The target is a transglycosylase SLT domain-containing protein from Microbulbifer.

Target sequence: MYQESNFDPKARSWVGAQGLMQVMPDTGKQVGETDLYDPQTSIRAGAKYMQWLHAKFEDKGITPDNMMWFTLASYNAGLGHVYDAQNLAETKGWDRNIWFDNVERAMLLLSDPQYYKKAQYGYARGQEPVDYVRKIEARFRSFVSLLEAQQRQSPSES

Starting minibinder: DGEEEEEELRKILKALKQILGILVNIIREILRKLAEGDLSEKEEKELRKDLMIKAILAVIVIDEIAEVAEEIEEIEEEEQ

A model of the two together, with the target as the first chain:
Amino acid sequence: MYQESNFDPKARSWVGAQGLMQVMPDTGKQVGETDLYDPQTSIRAGAKYMQWLHAKFEDKGITPDNMMWFTLASYNAGLGHVYDAQNLAETKGWDRNIWFDNVERAMLLLSDPQYYKKAQYGYARGQEPVDYVRKIEARFRSFVSLLEAQQRQSPSES
Amino acid sequence: DGEEEEEELRKILKALKQILGILVNIIREILRKLAEGDLSEKEEKELRKDLMIKAILAVIVIDEIAEVAEEIEEIEEEEQ
């Protein structure tokens, strides 16, 4: 069936808050649609949202790298499902504060009725955030390496 | 109505590229400040947090650019 792929605007929702505007009727006709593509507004909205998600994982004994992975997973799947996955990981004897090979395994289980029926936030398409975080992690490393190489070619020292 | 869809996707792509350019410039400035090394521990910690947030946003935008570009290509192939 084609219904899920034809009706999934989530991949573009943070750019200018486009997805959020779709759930608030009569908002898009004011100045929202033009302002949604304004780069400065989009960056501020995205940064504010990511900072809000990131703050949920501060001061919990989670390393900076893992806070980033949990933030990305929450962006993709929703904060509640990530909390469910952390709790499930702990019951499985996995580390609730480590994403790769720990909480991401529990995330996959949330698509199984044996587990999601007992979870506070219910069913999650666990493969989706798992794939997303791994893809972004690989791109993040390449992106940072590129920028660092450019800095070395034009050193700030004189 | 592939032509209207393609036109909307191209507007989105243009906006994403503009956003990425601004983010890259912000990240380069943060990296320059960190490289100078004249920061307190508190200032460095806050700047590294800001760097992480902006870098994450940049990578998300890069991923969306790729997705939108592929959608445009698929529409063009169907119209040809």

All structures and outcomes here are model predictions, untested by experiment.

The first variant is I19E/V59L. Binder I19, on helix 1, lies against target P39, S42 and I43, while V59, on helix 2, meets target I136, R139, F140 and F143. The variant is predicted to bind more tightly than the start and becomes the working design. E19 keeps the contacts with P39 and I43 and adds a hydrogen bond to S42. L59 has the same partners as valine and may fill the space better. Either mutation could account for the gain.

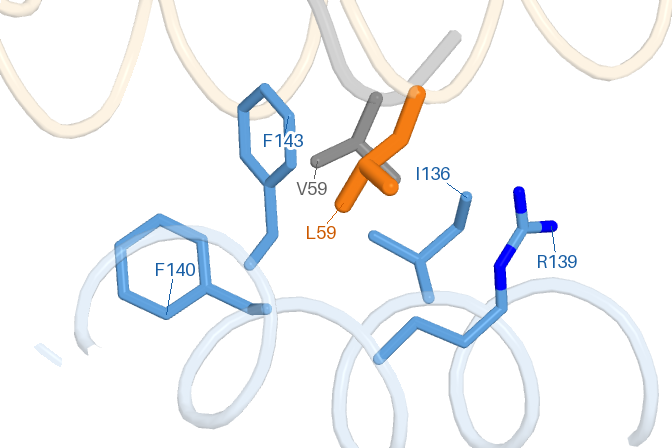
V59L beside target I136, R139, F140 and F143, with the old side chain in gray, the new one in orange and target residues in blue. In every panel, a dashed line is a polar contact in that particular model; the text follows the consensus of the predictions, so the two can differ.

L31V/I60V shortens two hydrophobic residues, L31 against target L147 and E148, and I60 against target Y75. The modelled association is weaker than in the working design. The binder shifts, with V31 moving to target Q151 and V60 still on Y75. The smaller side chains probably fill their sites less well.

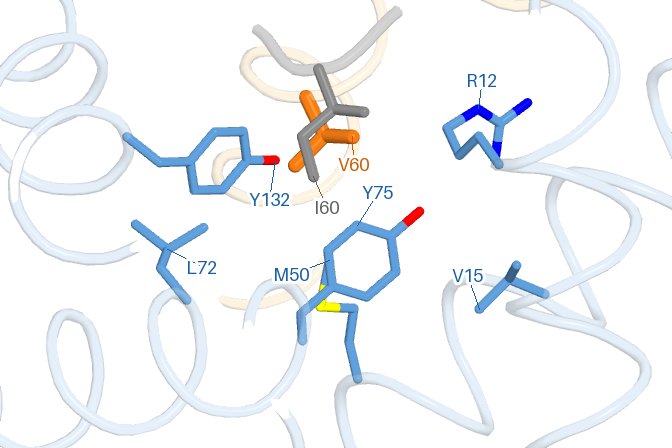
I60V with target M50, L72, Y75 and Y132.

E19D/M52F changes the glutamate bonded to target S42 and a helix 2 methionine resting on target M68. The expected effect on affinity is detrimental. F52 adds contacts with target H54 and T71, while D19 keeps the hydrogen bond but no longer reaches I43. Binder Q18 and I22 also lose contacts, so the shorter acid may loosen helix 1.

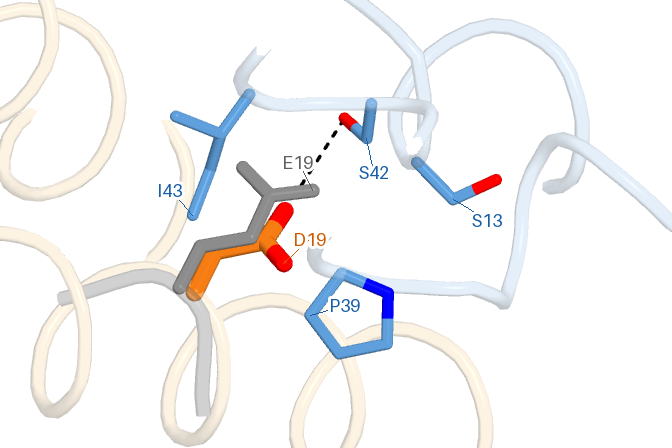
E19D with target P39, S42 and I43.

In R32S/K49Y/A55V, binder R32 only grazes target Q151, K49 lies on target H54 and pairs with E58, and A55 meets target F140 and F143. With these mutations, predicted binding holds steady, and the working design is unchanged. S32 has no stable contact, V55 keeps only F143, and Y49 lies against Q51 and H54. Packing by the ring may offset the lost salt bridge.

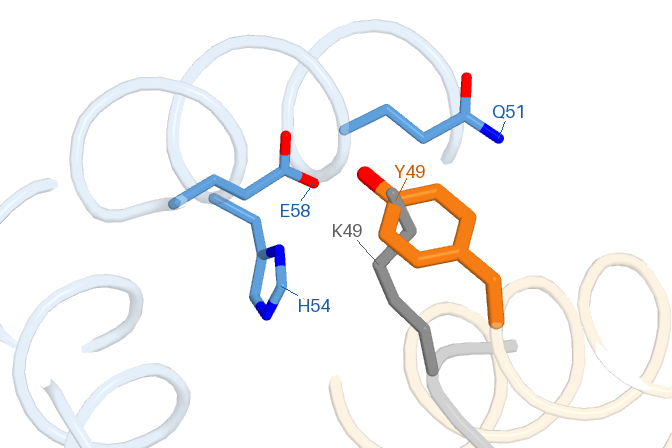
K49Y with target Q51, H54 and E58.

I22V/L57R/E64N alters I22, on target P39, Q40 and I43; L57, on target G46, A47 and M50; and E64, on target G16. The variant shows far poorer predicted binding. The pose changes, V22 and N64 make no lasting contact, and R57 merely brushes target Q51. The likeliest cause is a long, charged side chain on a nonpolar surface, though shortening I22 may contribute.

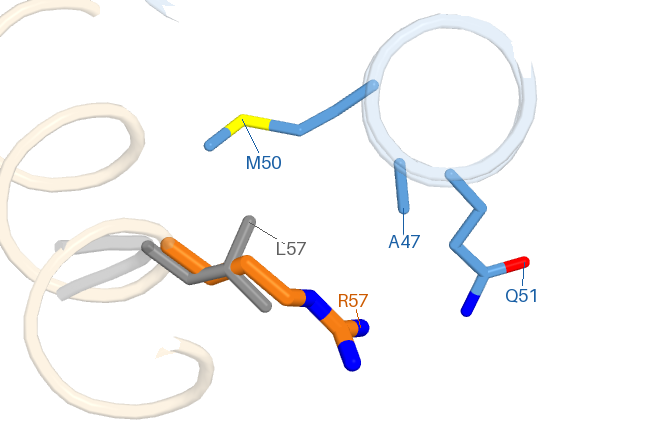
L57R with target A47, M50 and Q51, the old binder superimposed on the new pose.

K11E/I62T replaces a lysine on target Y37 and an isoleucine just within reach of target R139 and F143. The pair has a neutral influence on computed binding and is not kept. Neither new residue holds a target contact, which suggests that both positions are peripheral.

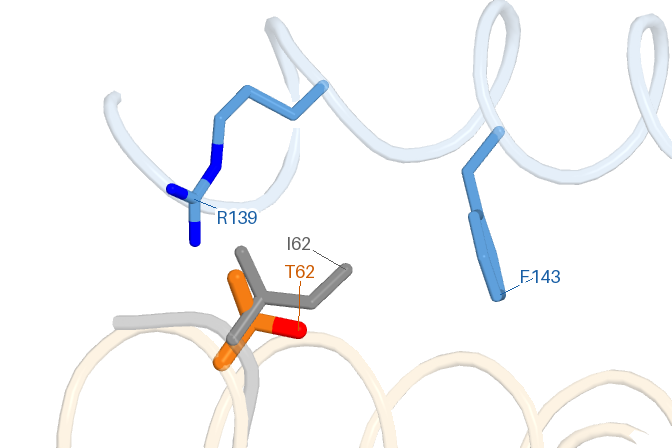
I62T with target R139 and F143.

A15I/I53Y enlarges A15, against target Y37, and I53, against target A47, M50 and Q51. This variant is predicted to bind far less tightly than the working design. The binder moves, leaving I15 in marginal contact with Y37 and P39. Y53 gains a hydrogen bond to target H54 but loses A47. Extra bulk at either site may keep the helices from seating.

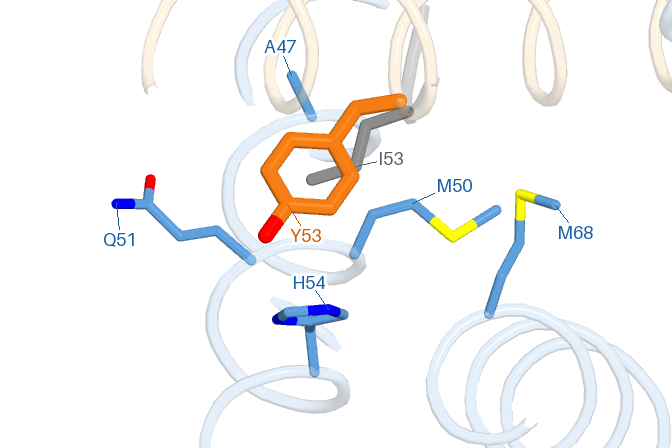
I53Y with target A47, M50, Q51 and H54.

E19D/L23Y changes two binder residues that share target I43, with E19 also meeting P39 and S42. The modelled interaction is much weaker than in the working design. In a shifted pose, D19 touches I43 but has no bond to S42, and Y23 only skims target I43 and A47. The tyrosine may be too large, compounding the short reach of aspartate.

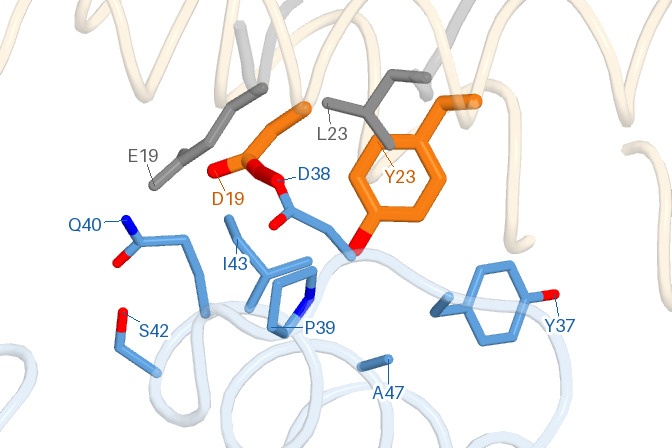
E19D/L23Y with target P39, S42, I43 and A47.

L31Y/D63Q replaces the leucine on target L147 and E148 and a helix 2 aspartate that forms salt bridges with target K135 and R139. Essentially no effect on affinity is expected, and the working design stays. The pose shifts and Y31 keeps L147. Q63 lies along target Y132, K135 and I136 and hydrogen-bonds to R139, so a neutral side chain seems able to stand in for the charge.

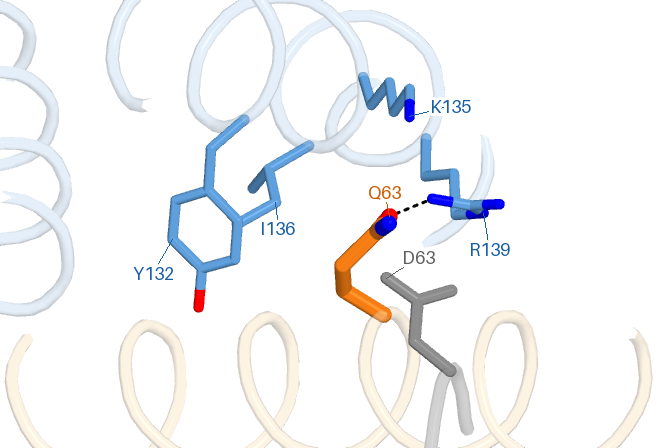
D63Q with target Y132, K135, I136 and R139.

A55Y/I60F puts rings in place of A55, on target F140 and F143, and I60, on target Y75. When these are introduced, predicted binding declines sharply. Both rings keep those partners and F60 adds target V15, but the binder is displaced and its L59 loses F143. The contact face of helix 2 probably lacks room for one or both rings.

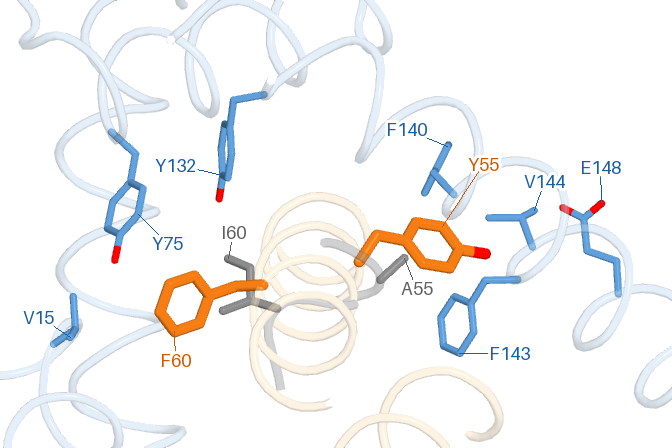
A55Y/I60F with target V15, Y75, F140 and F143.

I27L/K49S changes I27, against target F143 and L147, and the lysine that meets target H54 and E58. The variant shows poorer computed binding. L27 keeps the same neighbors, whereas S49 has no stable partner. The lost reach at position 49 is the more evident explanation, although the change of shape at 27 may matter too.

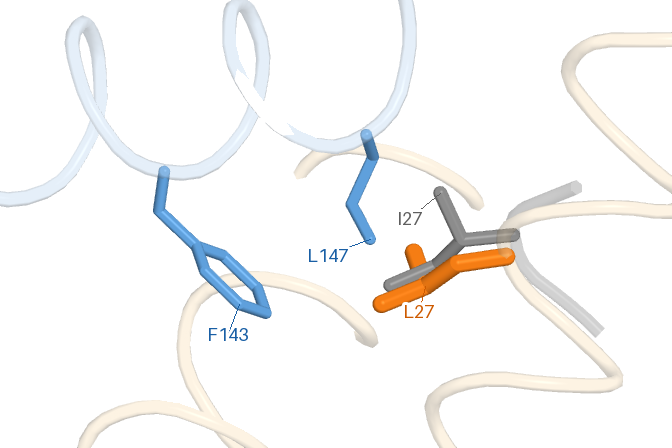
I27L with target F143 and L147.

E19L/I62D swaps the glutamate on target P39, S42 and I43 and the isoleucine at the edge of target R139 and F143. The combination is predicted to disfavor binding. L19 sits against target L20, P39 and I43, and D62 forms a salt bridge with R139. These gains may not repay the lost hydrogen bond to S42 and the cost of partly desolvating an acid.

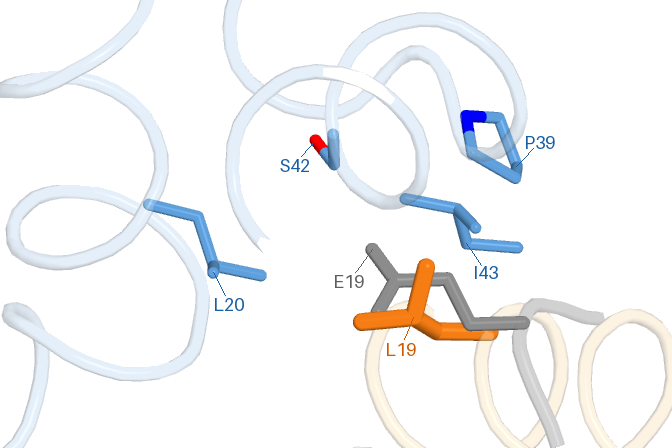
E19L with target L20, P39, S42 and I43.

L16H/D63Y replaces L16, on target G16, and the aspartate paired with target K135 and R139. This variant is predicted to bind more tightly and becomes the working design. H16 only brushes target A17, while Y63 lies across target Y132, I136 and K135. A broad ring plausibly covers this patch better than glutamine and outweighs the salt bridges, though its effect is not separated from that of H16.

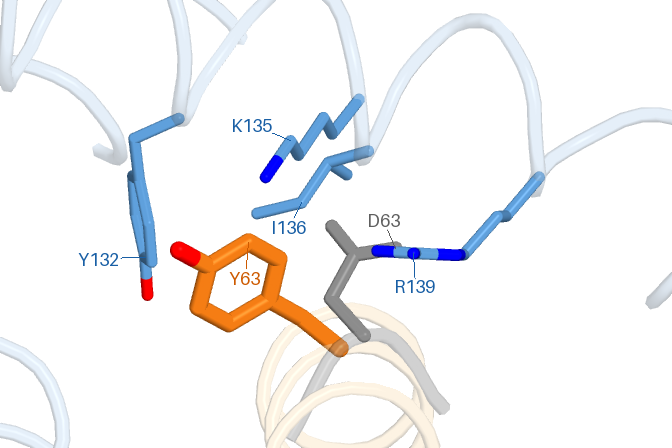
D63Y with target Y132, K135, I136 and R139, the old binder superimposed on the new pose.

I60L/E67W acts on I60, which now meets target M50, L72 and Y75, and E67, which pairs with target K135. The modelled association is weaker than in the working design. L60 retains only Y75, and W67 trades the salt bridge for contact with target R12. Either loss could be responsible, but the setbacks with valine, phenylalanine and leucine at 60 suggest that isoleucine's shape matters.

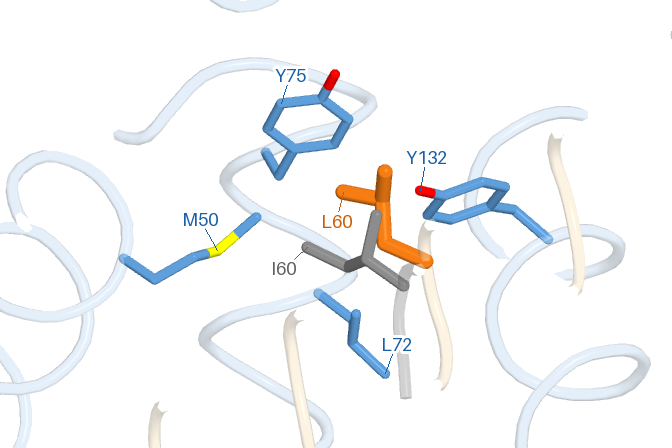
I60L with target M50, L72, Y75 and Y132.

R28W/K49H replaces an arginine hydrogen-bonded to target Q150 and the lysine paired with target E58. The expected effect on affinity is detrimental. W28 rests on target Q151, and H49 makes only glancing contact with target Q51, H54 and E58. Two polar interactions are exchanged for what appears to be loose packing.

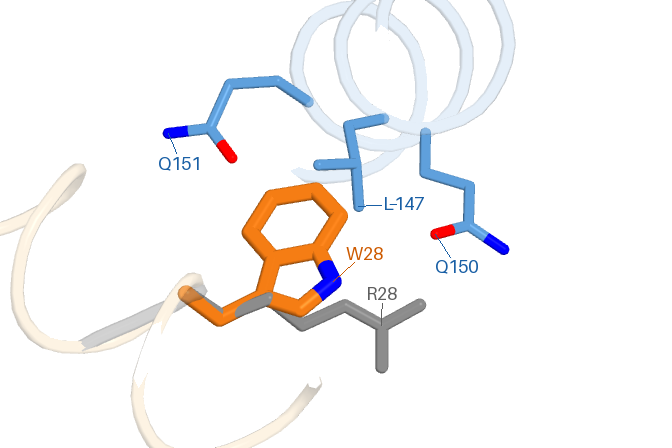
R28W with target L147, Q150 and Q151, the old binder superimposed on the new pose.

M52F/I56A/E64N changes M52, on target H54, P64 and M68; I56, one turn along, on target M50, M68, T71 and L72; and E64, which grazes target S13. Predicted binding improves, and this becomes the working design. F52 spans target H54, M67, M68 and T71, A56 keeps M50 and M68, and N64 has no stable contact. Binder K49 trades its salt bridge for contact with H54. Alanine may make room for the ring, which could also help explain why F52 did not pay off beside I56, although E19D confounds that comparison.

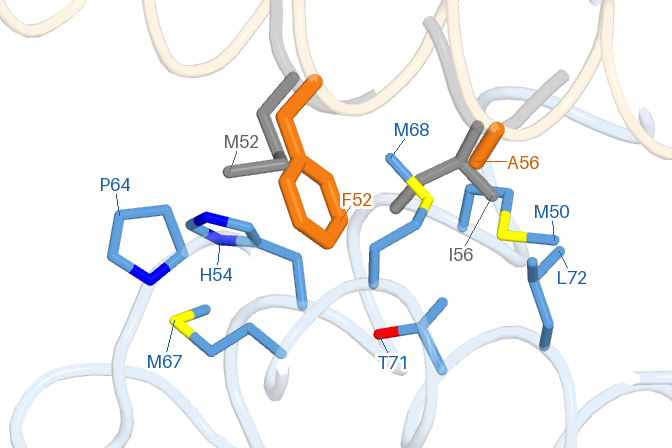
M52F/I56A with target M50, H54, M67, M68, T71 and L72.

L23W/Y63F/E71K changes L23, on target I43; Y63, on target Y132, K135 and I136; and E71, which has no lasting contact. The variant shows poorer predicted binding. W23 and F63 keep the same partners and K71 stays free, but the pose shifts and binder E19 loses P39 and its bond to S42. As with tyrosine, a large ring at 23 probably displaces helix 1.

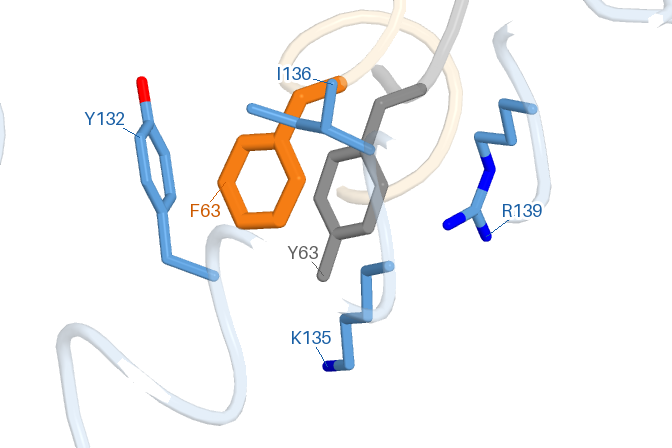
Y63F with target Y132, K135, I136 and R139.

The best design overall carries L16H/E19 in helix 1, the latter from I19E, and M52F/I56A/V59L/D63Y/E64N in helix 2. It is predicted to bind far better than the start, with a confidently modelled interface.

Final sequence: DGEEEEEELRKILKAHKQELGILVNIIREILRKLAEGDLSEKEEKELRKDLFIKAALALIVIYNIAEVAEEIEEIEEEEQ

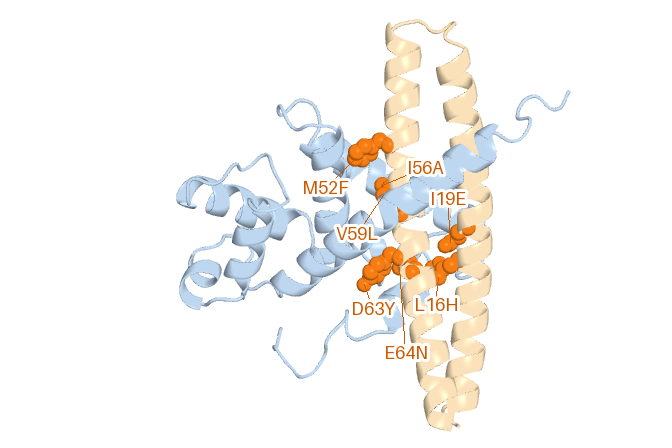
The final complex, with the target in pale blue, the binder in pale orange and side chains that differ from the start as orange spheres.

The predictions favor a closely fitted, mostly hydrophobic helix 2, though every mutation was assessed alongside others. Its core is aliphatic: binder I53 and L57 around target A47, L59 on target M68, I136 and F140, and I60 on target L20, L72 and Y75. Aromatic rings suit either end, with F52 beside a small A56 over target H54, M67, M68 and T71, and Y63 over target Y132, K135 and I136. Binder position 49 appears to need a side chain long enough to engage H54 or E58, and E67 retains a salt bridge to target K135. On helix 1, the models favor glutamate at 19, reaching both target S42 and I43, with I22 and L23 also covering I43.

The predictions argue against a positive charge at binder position 57, large rings at 23, 53, 55 or 60, other replacements for I60, and aspartate or leucine at 19. Positions 11, 32 and 62 appear to contribute little, and a new hydrogen bond or salt bridge is a poor guide to predicted affinity when the surrounding fit suffers.